Designing an antibody Fv against a fimbrial protein

The target is a fimbrial protein with this sequence: MNYRTLLRIVAGGLYMLISGTACSSGNGVEIDVSGTVVASGCDVSSTSQSVPVGDFSSATFKSVNDTSAEKELPITLTNCSSDISGAAVTFSGTADADNADLLALSDTSGTGGMASGVGIEILDPNKKPVALNSLSDEIPLTAGDNALTFYLRYKATQIPVSPGNASSIMYFDLVYQ

The starting antibody Fv has these variable domains: VH: QVQLVQSGAEVKKPGSSVKVSCKASGYTLSTDSIHWVRQAPGQGLEWMGWILQKVGQKQYNEKFKGRVTITADKSTSTAYMELSSLRSEDTAVYYCARRSNYLGYWGQGTTVTVSS VL: DIQMTQSPSSLSASVGDRVTITCKASQNIDDNLAWYQQKPGKAPKSLISSASYLQSGVPSRFSGSGSGTDFTLTISSLQPEDFATYFCQQSYGQTFTFGQGTKVEIK

Co-folded model of the target and the binder:
């Protein structure tokens, strides 16, 4: 029952394309992020957000596994109960065809022109890779407010990387300890 | 408290099919990938495929493509692996596993014996 | 397909010995490698993820190293409960292939 999340993602993706991010010479991208809080423990201040990962030049990627600059993906938890010590997260989405740990690009607008040869890598607050579709290691939490800053970046899966639109959809779920 | 509980042992004839179930409790089945791995007697581990129900994505080991079907039923929190056109070399223990830092949670295994 | 080759296929060792098991990938898999322990009649148990990250509850005598194509599992001082079969596994591509295993036996 995630129709509310899907509606927000569709609306977000649509107005971002209209706002003219495509007027840059680069491959501007926003990745809609939505999540579900599983089990009580904290409030999630935003269950849906658009994260502009930014433009990239295909010339930046010389070898498979080369990465772009990172962009923050903040997940803010509030009112965490004193009974919890941590949370684990699962980021879910369509896996890249060449590397299952990476989020595949998808044509969320239906307009085509997609970049190829890259996937989206997720990094935890310590900048360690987090595999897509896999429960992460536990991240320590304290009572009250916690700011969990994850990071997104492009990672080359094929050379050469072909420029184009770079959109996708990703979900997250939290499991409290 | 995460548990993967598999269906019981099966004895099958060559040419038939087997469908092994893997029921998850303690988490939402659809949020991470479920893998199937088998082990023939005295042999190593052989990865068969995975499913991610949330987005409907699957991948199969090419060795089994055309014979294996991996599915999941979100309403019952159960994943399935069906292997058709069974041969004697398909005699193995079949495991389901949840991806948590690679394959962190495993079912107890289901022994499938294929004999005449 | 990415092939994983383990060495040795078996070894004999005494309690207290240092044990080293290697795993080679047929292509660069970065650090996308896990190590598992399996005892007879039981499902495998995850030991190490991302080549070097020890899983919760795994004793510190286990360590992993390597990146690219060459990886090593080390048991610094073998204990009686460590006699088992060890597997490496890659998770780089869409497939999740295992090495053939290394059986560690009592000398």
């Amino acid at each position: 029952m995630n129709y509310r999340t899907l509606l927000r993602i569709v609306a977000g993706g649509l107005y971002m394309l209209i706002s003219g991010t495509a007027c840059s010479s680069g491959n501007g991208v926003e990745i809609d992020v939505s999540g579900t809080v599983v089990a009580s423990g904290c409030d999630v201040s935003s269950t849906s957000q658009s994260v502009p990962v930014g433009d990239f030049s295909s010339a930046t990627f010389k070898s498979v596994n080369d990465t772009s600059a990172e962009k923050e993906l903040p997940i803010t938890l509030t009112n965490c109960s004193s009974d919890i010590s941590g949370a684990a997260v699962t980021f879910s989405g369509t896996a890249d065809a060449d590397n299952a740990d990476l989020l595949a690009l998808s044509d969320t607008s239906g307009t085509g022109g997609m970049a190829s040869g890259v996937g989206i890598e997720i990094l935890d607050p310590n900048k360690k890779p987090v595999a897509l579709n896999s429960l992460s290691d536990e991240i320590p939490l304290t009572a009250g407010d916690n700011a969990l800053t994850f990071y997104l970046r492009y990672k080359a899966t094929q050379i050469p990387v072909s420029p184009g639109n770079a959109s996708s959809i990703m979900y997250f779920d939290l499991v409290y300890q | 408290q995460v548990q993967l509980v598999q269906s019981g042992a099966e004895v099958k004839k060559p040419g038939s099919s087997v469908k092994v179930s893997c029921k998850a409790s303690g988490y939402t089945l659809s949020t991470d990938s479920i893998h199937w791995v088998r082990q023939a007697p005295g042999q190593g581990l052989e990865w068969m495929g995975w499913i991610l129900q949330k987005v409907g994505q699957k991948q199969y080991n090419e060795k089994f493509k055309g014979r294996v079907t991996i599915t999941a039923d979100k309403s019952t929190s159960t994943a399935y692996m069906e292997l058709s056109s069974l041969r004697s070399e398909d005699t193995a223990v079949y495991y389901c596993a949840r991806r948590s830092n690679y394959l962190g949670y495993w079912g107890q295994g289901t022994t499938v014996t294929v004999s005449s | 397909d990415i092939q994983m080759t383990q060495s040795p296929s078996s070894l004999s060792a005494s309690v207290g010995d240092r044990v080293t098991i290697t795993c080679k990938a047929s292509q660069n898999i970065d650090d996308n490698l896990a190590w598992y322990q399996q005892k007879p009649g039981k499902a495998p148990k995850s030991l190490i993820s991302s080549a070097s990250y020890l899983q919760s509850g795994v004793p510190s005598r286990f360590s992993g190293s390597g990146s690219g194509t060459d990886f090593t599992l080390t048991i610094s001082s073998l204990q009686p409960e460590d006699f088992a079969t060890y597997f490496c596994q890659q998770s780089y591509g869409q497939t999740f292939t295992f090495g053939q295993g290394t059986k560690v036996e009592i000398k």

The site consists of target loops around A95 and N133, beside strands that carry S92, Y171 and D173. Numbering runs sequentially along each chain, without an antibody scheme. All structures and effects on binding come from computer modelling rather than measurement.

Q: What happens when we combine heavy-chain D32S and K54R?

A: The pair is predicted to strengthen binding, and this mutant becomes the incumbent, the design we build on. Serine rests against target S134 as aspartate did. Arginine keeps lysine's contact with target Y171 and adds a hydrogen bond to S92 and a salt bridge to D173, despite the target's positive R4 nearby. Its broad guanidinium group may outweigh contacts lost elsewhere, though neither substitution is tested alone.

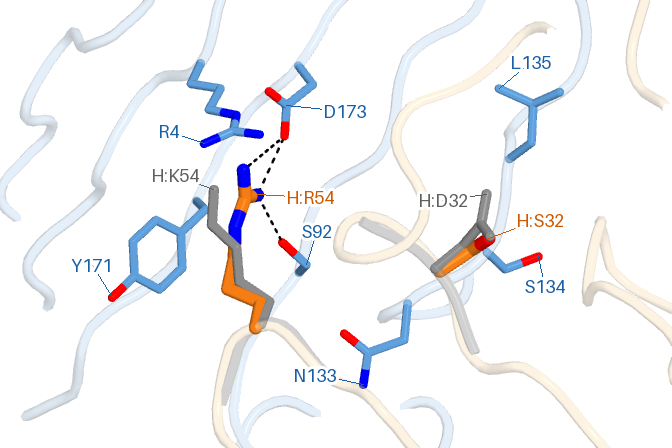
Heavy-chain D32S and K54R near target S92, S134, Y171 and D173, with old side chains gray, new ones orange and target residues blue. These views use one predicted model apiece and draw its polar contacts as dashes; some don't hold up in repeat predictions, and the text doesn't count them.

Q: How does heavy-chain S100Q, in CDR-H3, compare?

A: Predicted binding is essentially unchanged, so the incumbent stays. Serine only grazes target S134 and L135, while the longer glutamine settles against L135 without evident benefit.

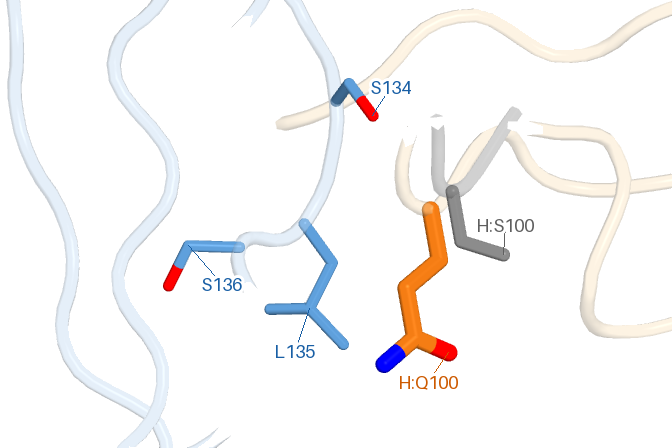
Heavy-chain S100Q beside target S134, L135 and S136.

Q: And next door, heavy-chain N101L?

A: This is predicted to weaken binding. Asparagine's backbone hydrogen-bonds to target S134, whereas leucine merely brushes K128, A131, L135 and D137. A polar side chain may help seat the loop here.

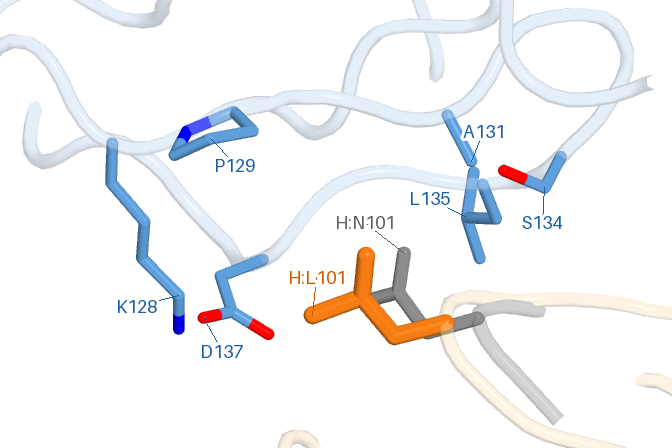
Heavy-chain N101L among target K128, A131, S134, L135 and D137.

Q: What do you expect from heavy-chain Y27I with L52V?

A: Stronger binding is predicted, and both substitutions join the incumbent. In CDR-H1, isoleucine reaches target L135 and V175, where tyrosine had no lasting contact. In CDR-H2, valine retains leucine's contact with target N133 but gives up G93. The new hydrophobic packing is a plausible cause, although the two effects cannot be separated.

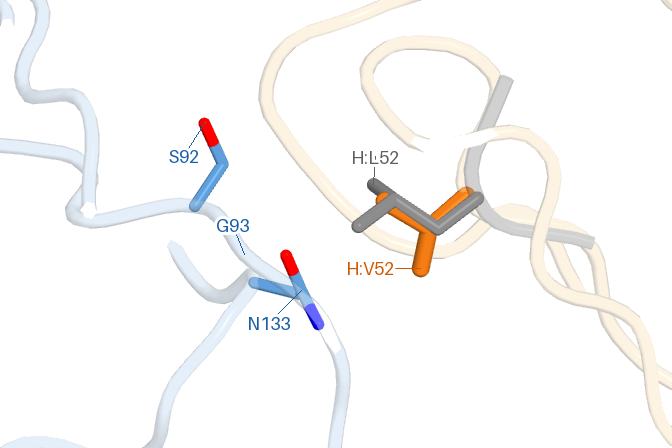
Heavy-chain L52V near target S92, G93 and N133.

Q: Suppose we introduce two aspartates, heavy-chain S100D and light-chain G93D?

A: Modelled binding weakens. The heavy-chain aspartate touches target L135 but lacks the hydrogen bonds that serine makes in this incumbent to S134 and the L135 backbone. The light-chain aspartate, like glycine, only skims target D98, N99 and A100. Lost hydrogen bonds, or negative charge beside an acidic loop, could be responsible.

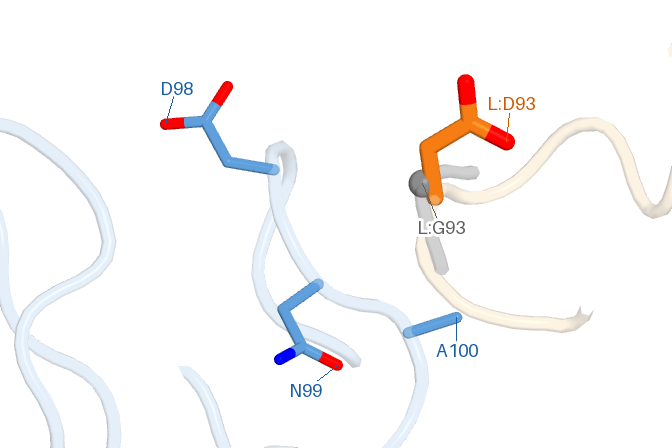
Light-chain G93D beside target D98, N99 and A100.

Q: What about heavy-chain S33G together with N101R?

A: This mutant is predicted to bind more weakly. Glycine preserves serine's backbone hydrogen bond with target N133. Arginine, however, loses asparagine's hydrogen bonds to target S134 and D137 and makes only glancing contact. That suggests a poor fit, as with leucine, though glycine's flexibility may also matter.

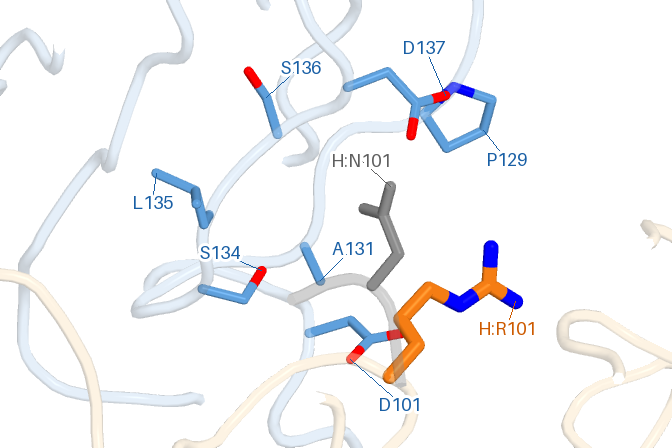
Heavy-chain N101R near target P129, A131, S134 and D137.

Q: Within CDR-H2, what follows from heavy-chain V52A and V55L?

A: Together they are predicted to weaken binding. Alanine still meets target N133 and leucine still meets G93, so their own contacts explain little. Heavy-chain R54 loses its hydrogen bond to target S92, perhaps because the loop shifts.

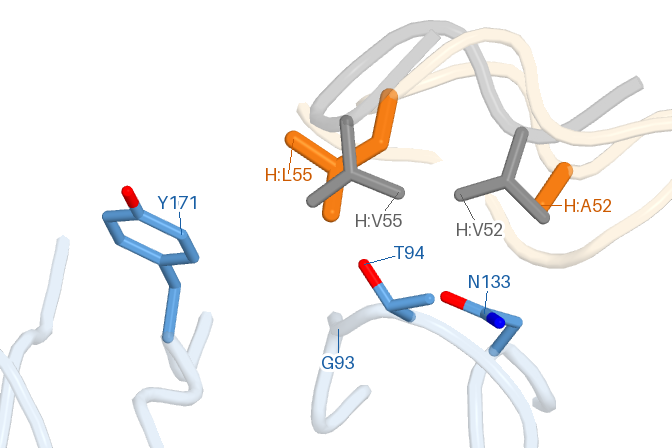
Heavy-chain V52A and V55L with target G93, T94, N133 and Y171.

Q: In the same loop, how do heavy-chain R54I and Q57W fare?

A: Predicted binding is far weaker, and the antibody can no longer be placed reliably on the target. We can only reason from what is removed: arginine's bonds to target S92 and D173, and glutamine's fit against T94 and A95, with its hydrogen bond to the A95 backbone. Hydrophobic replacements probably cannot reproduce that polar network.

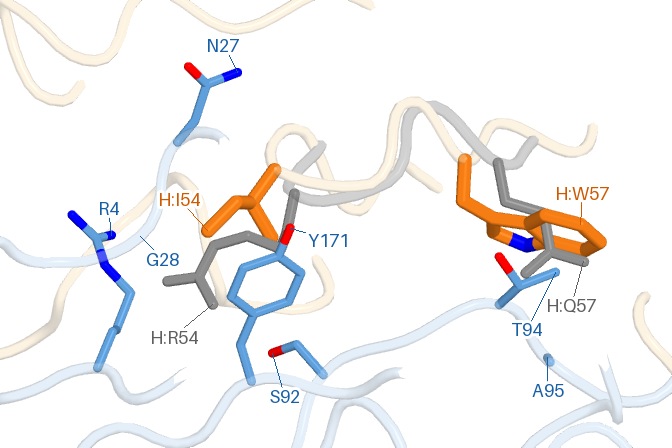
Heavy-chain R54I and Q57W near target S92, T94, A95 and Y171.

Q: Back in CDR-H3, what of heavy-chain R99Y with Y105F?

A: Binding is expected to weaken. Tyrosine trades arginine's salt bridge with target D101 for a hydrogen bond, and the backbone pairing with L135 disappears. Phenylalanine loses its predecessor's faint touch on target L135. Giving up the charge pair seems the likelier cost, but it is not isolated.

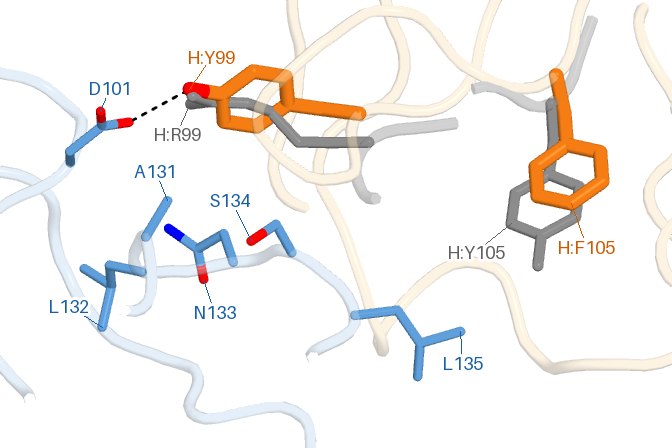
Heavy-chain R99Y and Y105F around target D101, A131, S134 and L135.

Q: What does light-chain Q94E do in CDR-L3?

A: It is predicted to weaken binding. Glutamine hydrogen-bonds to the backbone of target D96 and lies against A97, while glutamate scarcely reaches A97 and D98. Though similar in shape, glutamate cannot donate a hydrogen bond, and this acidic loop may repel it.

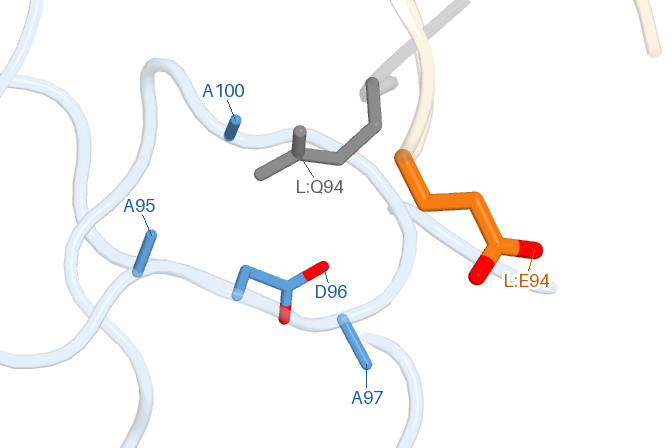
Light-chain Q94E beside target A95, D96 and A97.

Q: Where do heavy-chain V55H and light-chain S91K take us?

A: They lead to weaker predicted binding. Histidine sits on target G93 as valine did, and lysine, like serine, hardly engages target D101, forming no salt bridge. Light-chain Y92 loses contact with target N99, but the contacts offer no clear explanation.

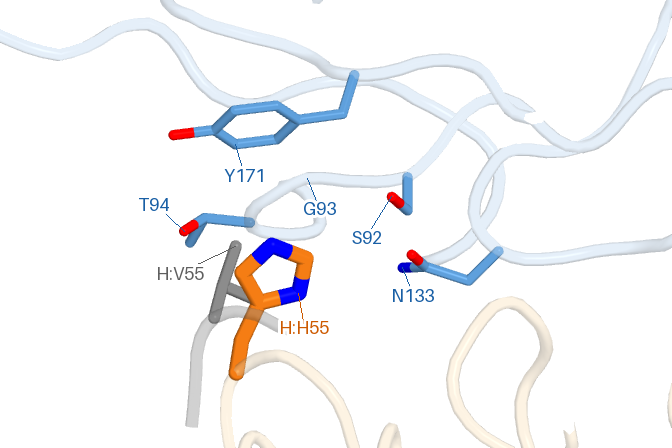
Heavy-chain V55H near target S92, G93 and T94.

Q: How about heavy-chain T31I, in CDR-H1?

A: This substitution is predicted to strengthen binding and enters the incumbent. Both residues lie against target T90 and D173, so no new partner explains the gain. Isoleucine keeps threonine's branched shape and may bury more nonpolar surface against these strands.

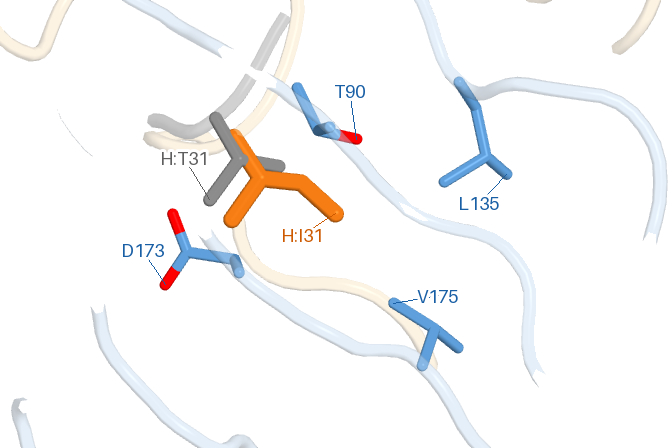
Heavy-chain T31I with target T90, L135, D173 and V175.

Q: One position along, what does heavy-chain S32N bring?

A: Computed binding weakens. Asparagine gains a hydrogen bond to target T90, where serine only brushed the surface, yet light-chain D30 loses its hydrogen bond to target N65. A larger side chain here may nudge the whole antibody, so a new bond need not be a net gain.

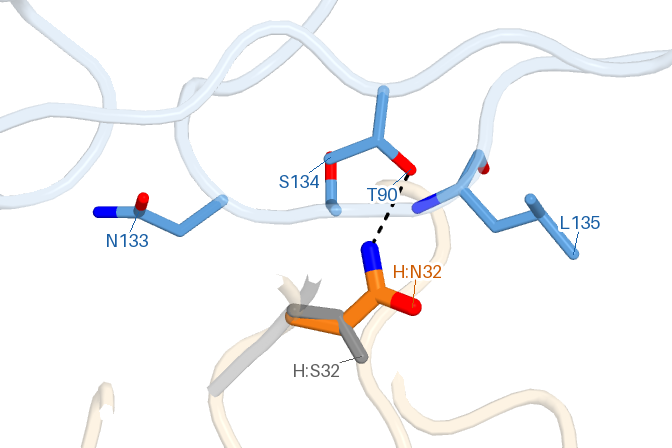
Heavy-chain S32N among target T90, N133, S134 and L135.

Q: What if heavy-chain I31Y comes with Y105I?

A: The combination is predicted to weaken binding. The new tyrosine keeps contact with target T90 and D173 and adds V38 and V175. Meanwhile, heavy-chain Y105 rests on target L135 in this incumbent, and its replacement does not. Either that loss or the bulk of the new ring could outweigh the added contacts.

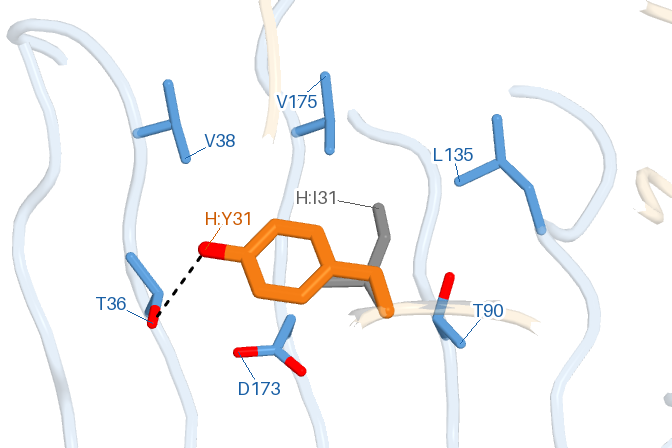
Heavy-chain I31Y near target V38, T90, D173 and V175.

Q: How would you judge heavy-chain Q57K with light-chain N28H?

A: Predicted binding falls sharply, leaving no trustworthy model of the complex. Light-chain N28 has no stable target contact to lose, whereas heavy-chain Q57 engages target T94 and A95. Suspicion falls on replacing that glutamine, as in the earlier tryptophan mutant, although neither case isolates it.

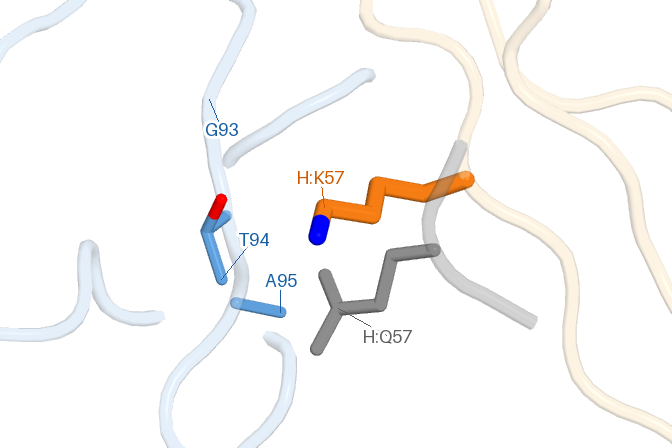
Heavy-chain Q57K beside target G93, T94 and A95.

Q: And heavy-chain S32K paired with N101S?

A: This pair is predicted to weaken binding greatly, and its placement is too uncertain to read new contacts. The incumbent's asparagine hydrogen-bonds to target D137 and, through its backbone, to S134 and L135. Serine may be too short to maintain that arrangement, while lysine may crowd the space near target T90.

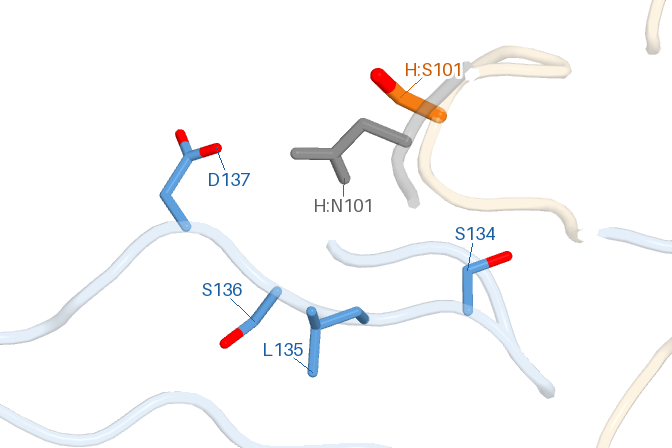
Heavy-chain N101S alongside target S134, L135, S136 and D137.

Q: What results from heavy-chain V52S with light-chain N28I?

A: The prediction is weaker binding. Serine retains only a trace of valine's contact with target N133, and heavy-chain R54 loses its hydrogen bond to target S92. The light-chain position makes no persistent contact either way. As with alanine, serine may be too small to support CDR-H2.

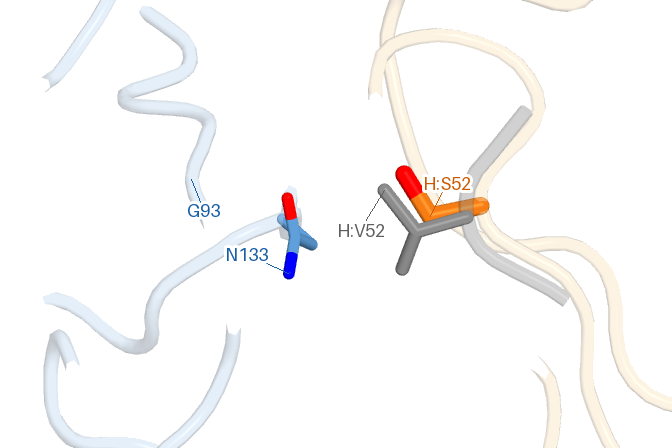
Heavy-chain V52S near target G93 and N133.

The best design overall carries heavy-chain Y27I, T31I, D32S, L52V and K54R with an unchanged light chain, and is predicted to bind far more strongly than the start. Its sequence is: VH: QVQLVQSGAEVKKPGSSVKVSCKASGITLSISSIHWVRQAPGQGLEWMGWIVQRVGQKQYNEKFKGRVTITADKSTSTAYMELSSLRSEDTAVYYCARRSNYLGYWGQGTTVTVSS VL: DIQMTQSPSSLSASVGDRVTITCKASQNIDDNLAWYQQKPGKAPKSLISSASYLQSGVPSRFSGSGSGTDFTLTISSLQPEDFATYFCQQSYGQTFTFGQGTKVEIK

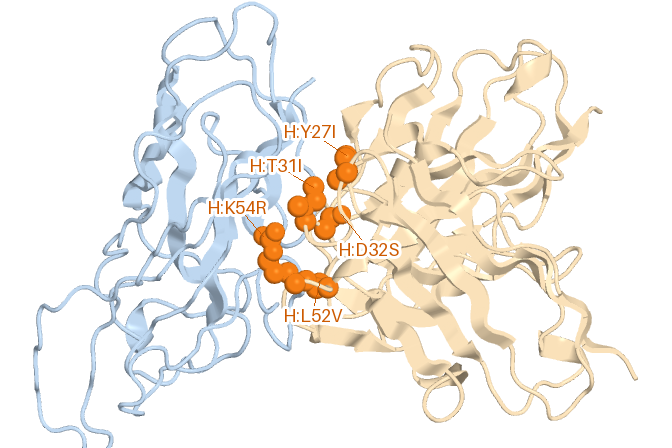
The final complex, with the target pale blue, the binder pale orange and side chains that differ from the start as orange spheres.

Along the target's strands, the predictions favor branched hydrophobic side chains in CDR-H1, with heavy-chain I27 on target V175 and heavy-chain I31 on target T90 and D173. They also favor heavy-chain R54 bridging target S92 and D173, a small serine at heavy-chain 32, and a medium-sized valine at heavy-chain 52 against target N133. Among these gains, only heavy-chain I31 is shown in isolation.

Along the target's loops, they favor keeping specific polar partners: heavy-chain Q57 and light-chain Q94 for the target backbone at A95 and D96, heavy-chain R99 for target D101, and heavy-chain N101 for target S134, L135 and D137. The aromatic heavy-chain Y105 also appears worth keeping against target L135. They disfavor replacing those polar residues, placing acids beside the target's D96 to D98 stretch, enlarging heavy-chain 32 or 55, and shrinking heavy-chain 52 below valine, though much of this evidence comes from paired substitutions.